The target is a peptidase inhibitor I78 family protein from Bradyrhizobium.

Target sequence: MLLVALLLAVPAQACDPDPCRRMIGKPFSAELAEEVRLIAGAKTVRPSGPGIPTSADVRGDRLNVLVDEKHIVVGFRCG

Starting minibinder: PLYAVFIKDGKLYVARIDPETGDILKSIDLDIVLGVENLAAKVTEIKVDQEEGKAYLRVGNKLFIINIDFSDDDNLSLDFSIEQ

Predicted structure:
């Protein structure tokens, strides 16, 4: 029972922000967002930063693209 | 909660609407969230699924699949993926 549940959980979820760090310094765009989503293995993506309404909910399969006030990428975080 | 997608001043927004008054409670400029300049001029199809809280936008050969979520009464959160 537990072994079967573990096997079913393993392949469904990944979000790894570390490979995305080479995109820091680039302007945010739809093309960048989809690229880093795929690199991180995330199901969805959103920008996060000044002037962008975001909720406090946490989703382990969502990539957050951290941006500054000019919408330049400054970091990445899953959540 | 009631969602709408609309154009104002040449920009495309998603909004949470008060179903009793029709007031816009919160709105988000989709150009900013999706990273697409002048999105309103580029979108060719819009669908909103109120029950699932999703919006679908066709832009050329891309389909934006947008999840609309608000985890509290004063916020409107979006995340998305793109299919081609």
């Amino acid at each position: 029972m537990l072994l079967v549940a573990l096997l079913l959980a393993v392949p469904a979820q990944a979000c790894d922000p570390d490979p995305c760090r080479r995109m820091i310094g680039k302007p945010f765009s739809a093309e960048l967002a989809e690229e880093v989503r795929l690199i991180a293995g995330a199901k969805t993506v959103r920008p996060s930063g000044p002037g962008i309404p975001t909720s406090a909910d946490v989703r382990g399969d969502r990539l957050n693209v951290l941006v500054d006030e000019k919408h330049i990428v400054v970091g990445f975080r899953c959540g | 909660p009631l969602y709408a997608v609309f154009i104002k001043d040449g920009k495309l927004y998603v909004a949470r609407i008060d179903p009793e008054t029709g007031d816009i409670l919160k709105s988000i400029d989709l150009d900013i969230v999706l990273g697409v300049e002048n999105l309103a001029a580029k979108v060719t199809e819009i669908k909103v699924d109120q029950e699932e809280g999703k919006a679908y936008l066709r832009v050329g050969n891309k389909l934006f699949i947008i999840n609309i979520d608000f985890s509290d009464d004063d916020n409107l959160s979006l995340d998305f993926s793109i299919e081609q």

All structures and effects described here come from computation, and none has been measured in an experiment.

## Variant 1: S77V/L78V

The starting design is our first lead, and S77V/L78V changes two neighbors on its final strand. Binder S77 hydrogen bonds to target R46 and S55, while L78 only grazes R46.

The result is a predicted loss. V77 rests against target P53, T54 and S55 without the serine's hydrogen bonds, and V78 remains marginal. A branched side chain may sit awkwardly against this loop, but either mutation could be responsible.

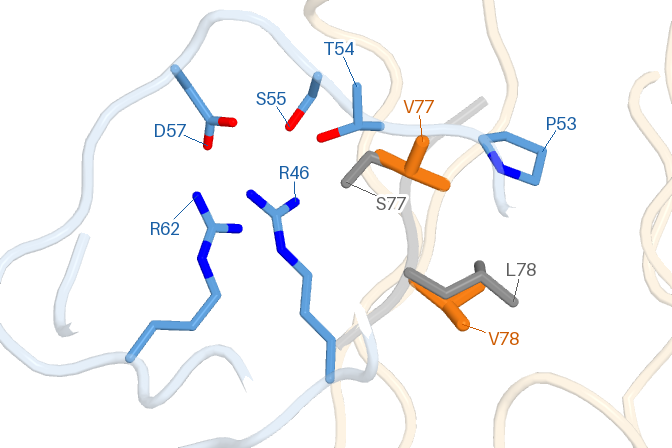
S77V/L78V near target R46, P53, T54 and S55, with old side chains in gray, new ones in orange and target residues in blue. Only one of the repeated predictions is pictured each time, with dashes for its possible hydrogen bonds; the text counts only contacts that most of the models share.

## Variant 2: F64Y

F64Y adds a hydroxyl to a binder strand residue whose ring lies against A30, in a target helix.

That one oxygen brings a large predicted loss. Y64 still touches A30, so the contacts don't explain the drop. One possibility is that the hydroxyl is buried without a hydrogen bond partner.

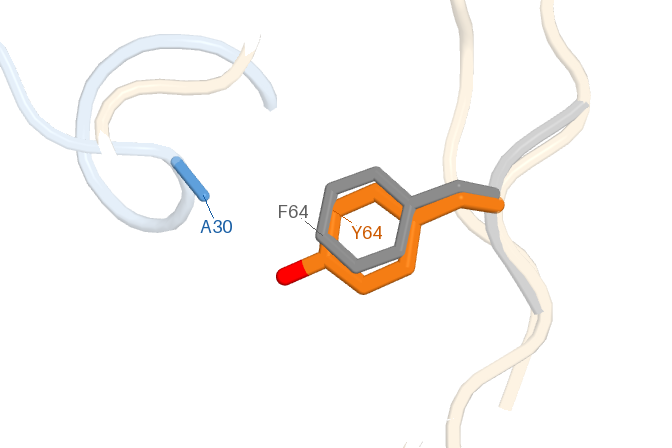
F64Y beside target A30.

## Variant 3: I28L/F80M

Binder I28, on a strand, brushes target P53. Binder F80, on the final strand, nestles against target A33 and V45 and forms a backbone hydrogen bond with V45.

Together, I28L/F80M produce a large predicted loss, and the binder can no longer be placed reliably on the target. Flexible methionine may be a poor substitute for a flat ring, though I28L could also contribute.

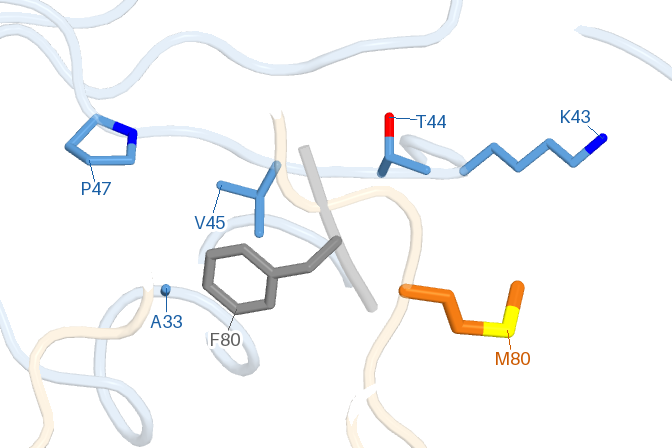
F80M, overlaid on the lead's pose, near target A33, V45 and P47.

## Variant 4: L34D/N75S

L34D/N75S alters two hydrogen bonding positions. L34, in the binder's helix, bonds backbone to backbone with target A30, and N75, on the final strand, bonds to the backbone of target T54.

The predicted loss is large, with no dependable model of the complex. Aspartate puts a charge in place of a hydrophobic group, and serine may be too short to reach T54. Their effects can't be separated.

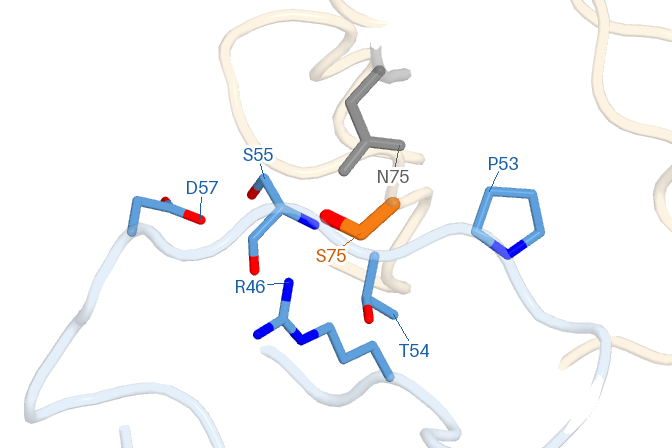
N75S, superimposed on the lead's pose, near target P53, T54 and S55.

## Variant 5: D79W

Binder D79 is a well-connected residue on the final strand. It lies against target T44, R46 and R62, hydrogen bonding to T44 and forming a salt bridge with R62. D79W makes it large and aromatic.

A large predicted loss follows, and the binding mode becomes uncertain. A small acid suits a site flanked by two arginines, whereas tryptophan gives up the charge and probably crowds them.

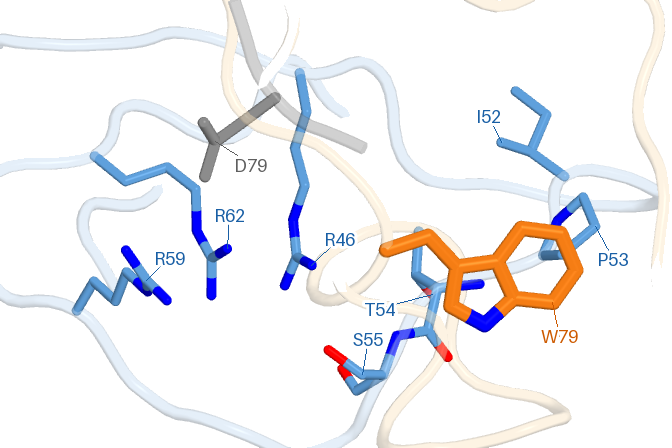
D79W, placed on the lead's pose, near target T44's neighbor R46, along with R59 and R62.

## Variant 6: L34F

L34F keeps this binder helix position hydrophobic but enlarges it. The leucine meets the target through its backbone bond to A30.

This is a large predicted loss. F34 keeps the bond and adds packing against A30, but binder G35 loses its own backbone bond to A30, and binder I32 loses contact with target H71. The ring seems to gain its contact by displacing its neighbors.

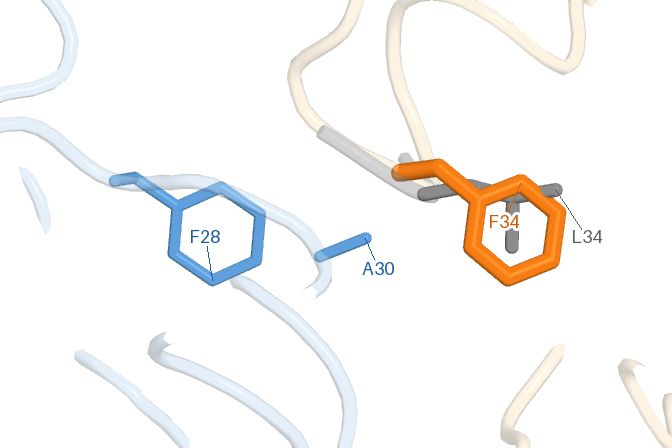
L34F beside target F28 and A30.

## Variant 7: F80Y

F80Y adds a hydroxyl to the binder ring that sits against target A33 and V45, at the position whose backbone pairs with V45.

The mutation yields a predicted gain and joins the lead. Y80 makes the same contacts as phenylalanine, with no new hydrogen bond to account for the improvement. This site apparently has room for a hydroxyl, unlike the one around binder F64.

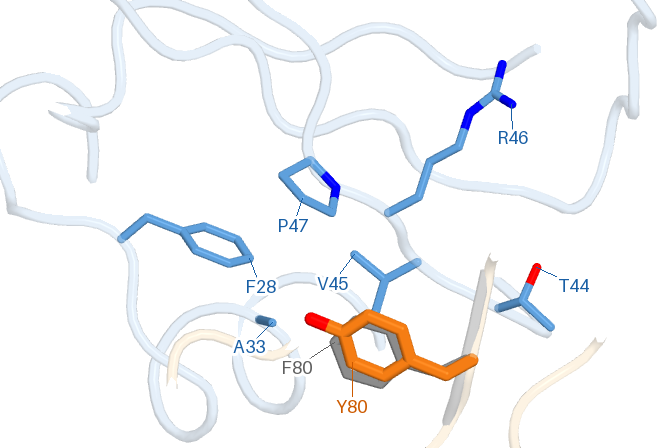
F80Y among target F28, A33, V45 and P47.

## Variant 8: D69T

In the current lead, binder strand residue D69 touches and hydrogen bonds to target S55, but also lies near the negatively charged target D57. In the starting model it formed a salt bridge with target R59. D69T removes its charge.

We get a predicted gain, and the lead now carries D69T/F80Y. T69 has only a faint contact with R59. Relieving the repulsion from D57 is probably worth more than the interactions given up.

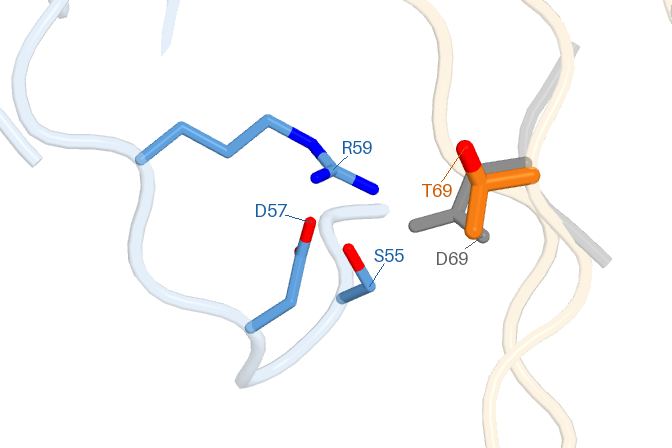
D69T near target S55, D57 and R59.

## Variant 9: L34R

L34R puts a long, positive side chain on the binder helix residue whose backbone bonds to target A30.

The outcome is a large predicted loss, with no trustworthy placement of the binder. Arginine could in principle make the same backbone bond, so the side chain evidently matters. Leucine may have the size and hydrophobicity needed to keep this end of the helix seated.

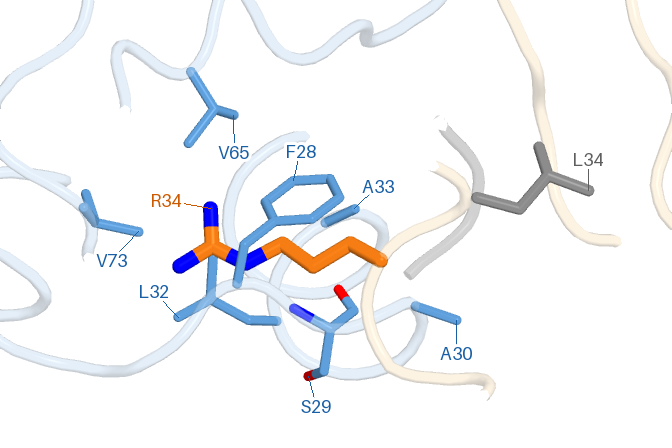
L34R, overlaid on the lead's pose, near target F28, S29, A30 and A33.

## Variant 10: S77A

S77A strips the hydroxyl from the binder serine that hydrogen bonds to target R46 and S55.

The prediction is essentially unchanged, and the lead keeps its serine. A77 lies against target T54 and S55 without those bonds, and binder D79 also loses its bond to target T44. These bonds seem to add little overall. The loss with S77V/L78V therefore more likely came from valine's shape at 77 or from the change at 78.

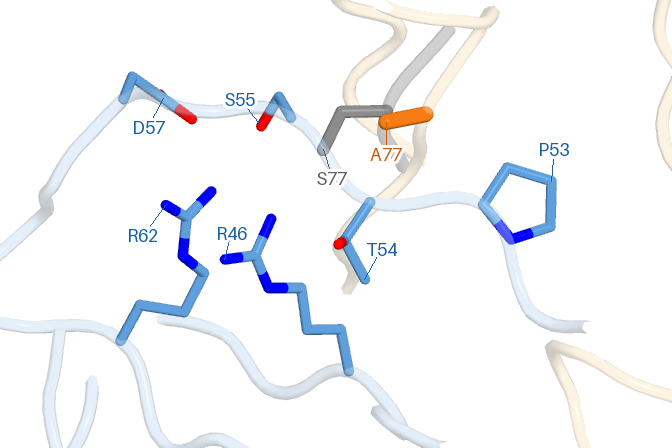
S77A near target R46, T54 and S55.

## Variant 11: D73N

Binder D73 sits in a loop and just skims target A56. D73N neutralizes it while preserving its shape.

There is no appreciable predicted change, so the mutation is not kept. N73 makes no consistent contact with the target. Charge probably matters little this far out, whereas binder D69 had a target acid close by.

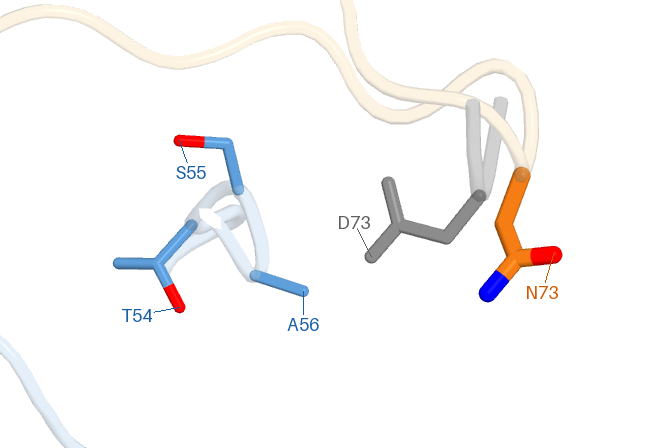
D73N near target T54, S55 and A56.

## Variant 12: L34Y/Y80K

L34Y/Y80K changes two binder residues that make backbone bonds: L34 with target A30, and Y80 with target V45. The Y80 ring also covers target A33 and V45.

The pair gives a large predicted loss and no settled binding mode. A ring at 34 was already costly in L34F, and lysine brings a charge to a nonpolar patch, so both mutations are suspects.

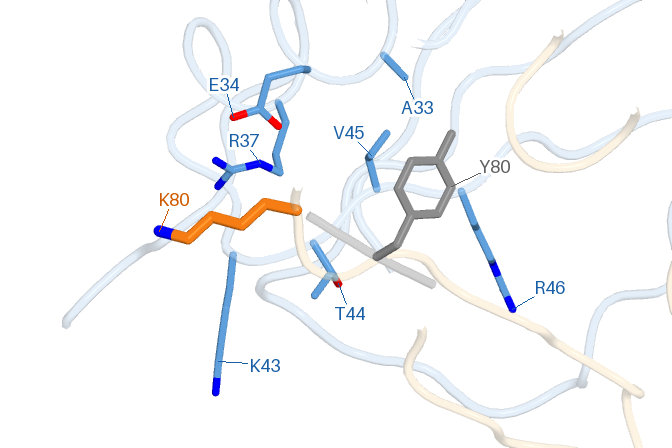
Y80K, superimposed on the lead's pose, near target A33, R37, K43 and V45.

## Variant 13: V33I/Y80E

In the binder's helix, V33 leans on target P47. V33I/Y80E lengthens it by one carbon and swaps an acid for the ring that contacts target A33 and V45.

Here the predicted loss is large, and the complex can't be modelled with confidence. Burying glutamate against alanine and valine is likely to be expensive, but we can't tell whether V33I is tolerated alone.

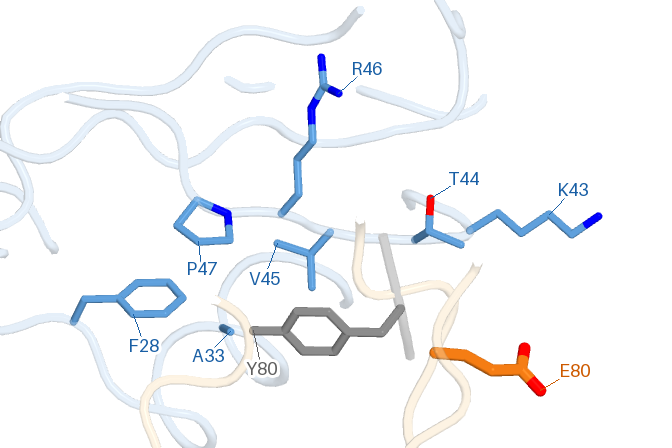
Y80E, placed on the lead's pose, near target A33, V45 and P47.

## Variant 14: L78Y/Y80N

L78Y/Y80N moves the aromatic ring two places along the binder's final strand. L78 hardly reaches target R46, while Y80 is in close contact with target A33 and V45.

The exchange leads to a large predicted loss, leaving the binder's position unclear. Small, polar asparagine probably can't fill the space the ring leaves. Tyrosine at 78 doesn't compensate and may do harm itself.

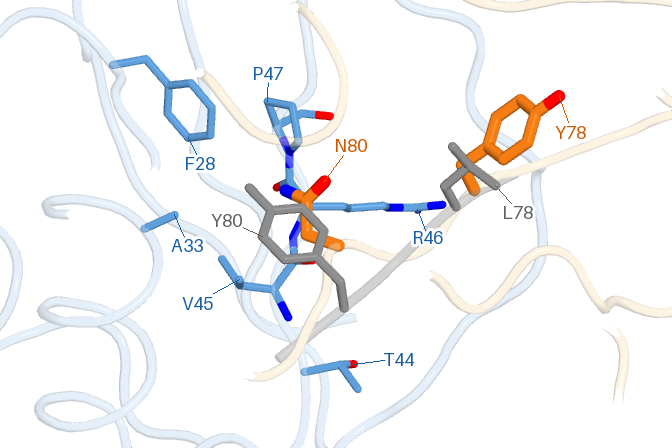
L78Y/Y80N, overlaid on the lead's pose, near target A33, V45 and R46.

## Variant 15: Y3F/Y80F

Y3F/Y80F removes two hydroxyls from the binder. Y3, on the first strand, has no lasting contact with the target. Position 80, against target A33 and V45, returns to its original residue.

The combination is a predicted gain and becomes the lead, which now differs from the start by Y3F/D69T. F3 also stays off the target, and F80 keeps the same contacts, so the interface offers no explanation. Since F80Y helped earlier, it is tempting to credit an effect of Y3F on the binder's own packing, but Y3F is not tested alone.

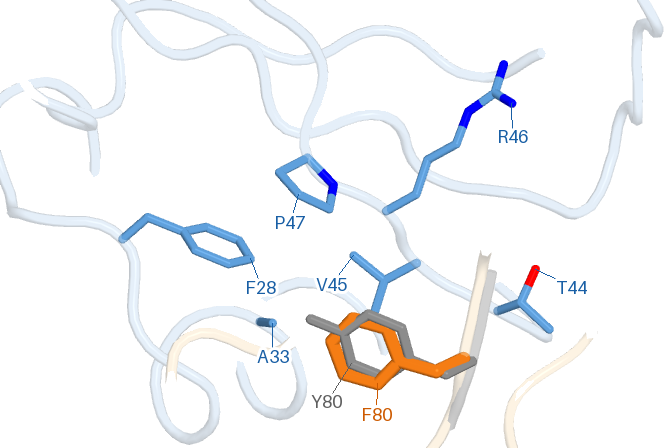
Y80F among target F28, A33, V45 and P47.

## Variant 16: L76I/L78Q

L76I/L78Q changes two leucines on the binder's final strand that have only glancing contacts, L76 with target P53 and L78 with target R46.

A large predicted loss results, with no reliable arrangement of the two proteins. Such light contacts can hardly explain it. Side chains alternate direction along a strand, so these leucines may help anchor it to the binder's core while S77 and D79 face the target.

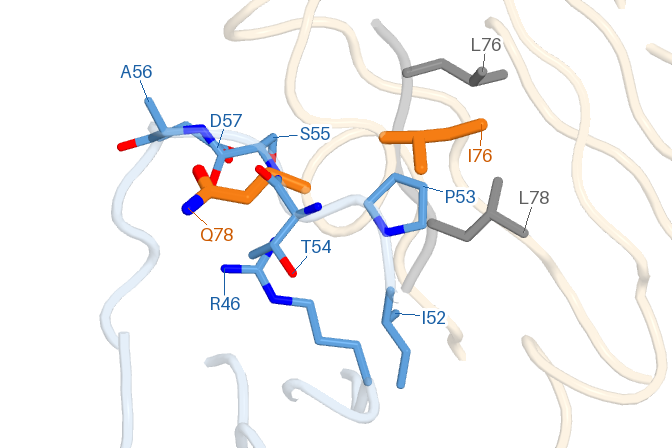
L76I/L78Q, superimposed on the lead's pose, near target R46, I52 and P53.

## Variant 17: F80R

F80R changes only the binder residue that sits on target A33 and V45 and pairs with the V45 backbone.

It causes a large predicted loss, and no convincing complex emerges. This time the effect belongs to position 80 alone. Arginine is large, but its charge likely suits neither the nonpolar patch nor the nearby target R37 and K43.

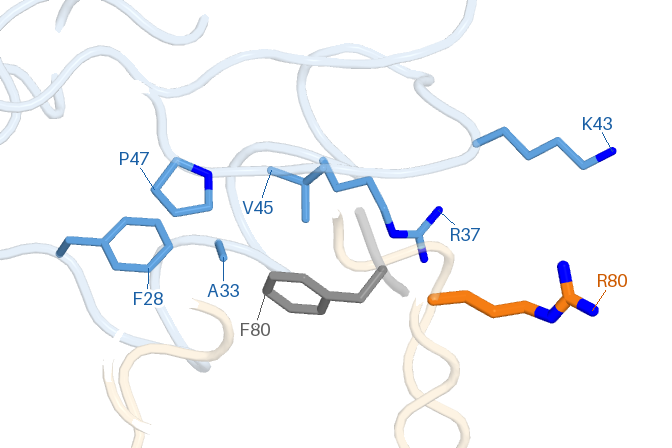
F80R, placed on the lead's pose, near target A33, R37, K43 and V45.

## Variant 18: S81I

Binder S81, near the end of the final strand, rests against R37 in the target's helix. S81I makes it bulkier and hydrophobic.

This comes out as a predicted loss, even though I81 keeps the R37 contact and adds one with target T44. These polar surroundings may prefer a small, polar residue.

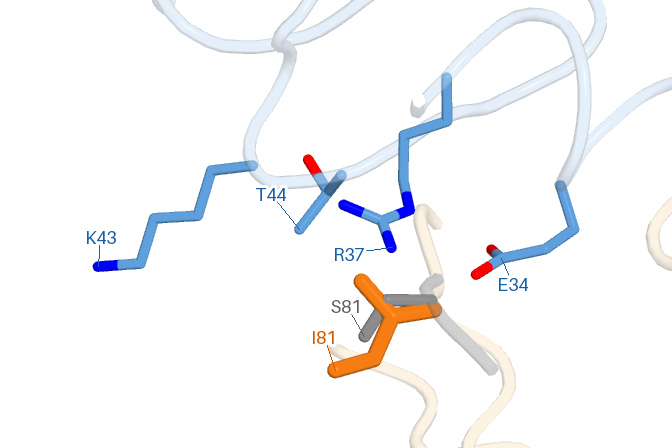
S81I near target E34, R37, K43 and T44.

## What this target wants

The best design overall is variant 15, which carries Y3F/D69T. It shows a large predicted gain over the start, and its interface is modelled with confidence.

Final sequence: PLFAVFIKDGKLYVARIDPETGDILKSIDLDIVLGVENLAAKVTEIKVDQEEGKAYLRVGNKLFIINITFSDDDNLSLDFSIEQ

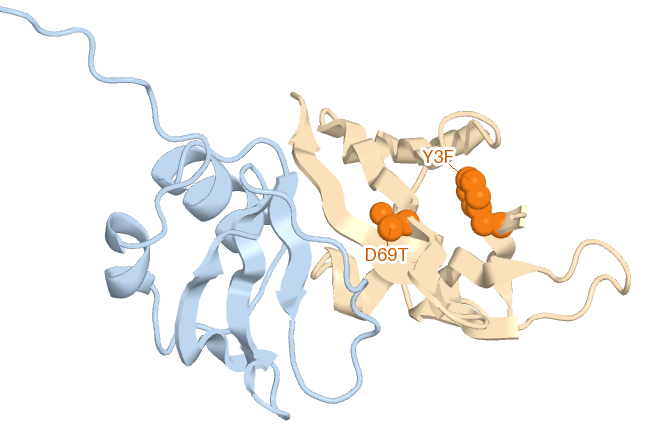
The final complex, with the target in pale blue, the binder in pale orange and the side chains that differ from the start as orange spheres.

The predictions favor a binder strand that pairs with the backbone of target V45 and, from position 80, lays a phenylalanine or tyrosine over target A33 and V45. Every variant without a ring there is a large predicted loss, although only arginine is tested alone. Beside it, the favored residues are aspartate at 79, facing target R46 and R62, and serine at 81, against target R37. Position 77 accepts serine or alanine against target T54 and S55.

Around target A30, the models prefer binder L34 and F64 as they are, with the backbones of binder L34 and G35 both bonded to the target. Near target D57, they favor neutral threonine over aspartate at binder position 69.

Other modelled contacts are tested only in combination or not at all. Binder K26 and I28 touch target P53, binder I32 meets target I52 and H71, and binder V33 rests on target P47. Binder K62 forms a salt bridge with target E31, and binder I82 contacts target A30 and E34.

The predictions argue against charge at binder positions 34 and 80, against extra bulk at 34, 64, 79 and 81, and, less certainly, against disturbing the leucines at 76 and 78. An added contact is no guarantee of a predicted gain, since both L34F and S81I make one and fare worse.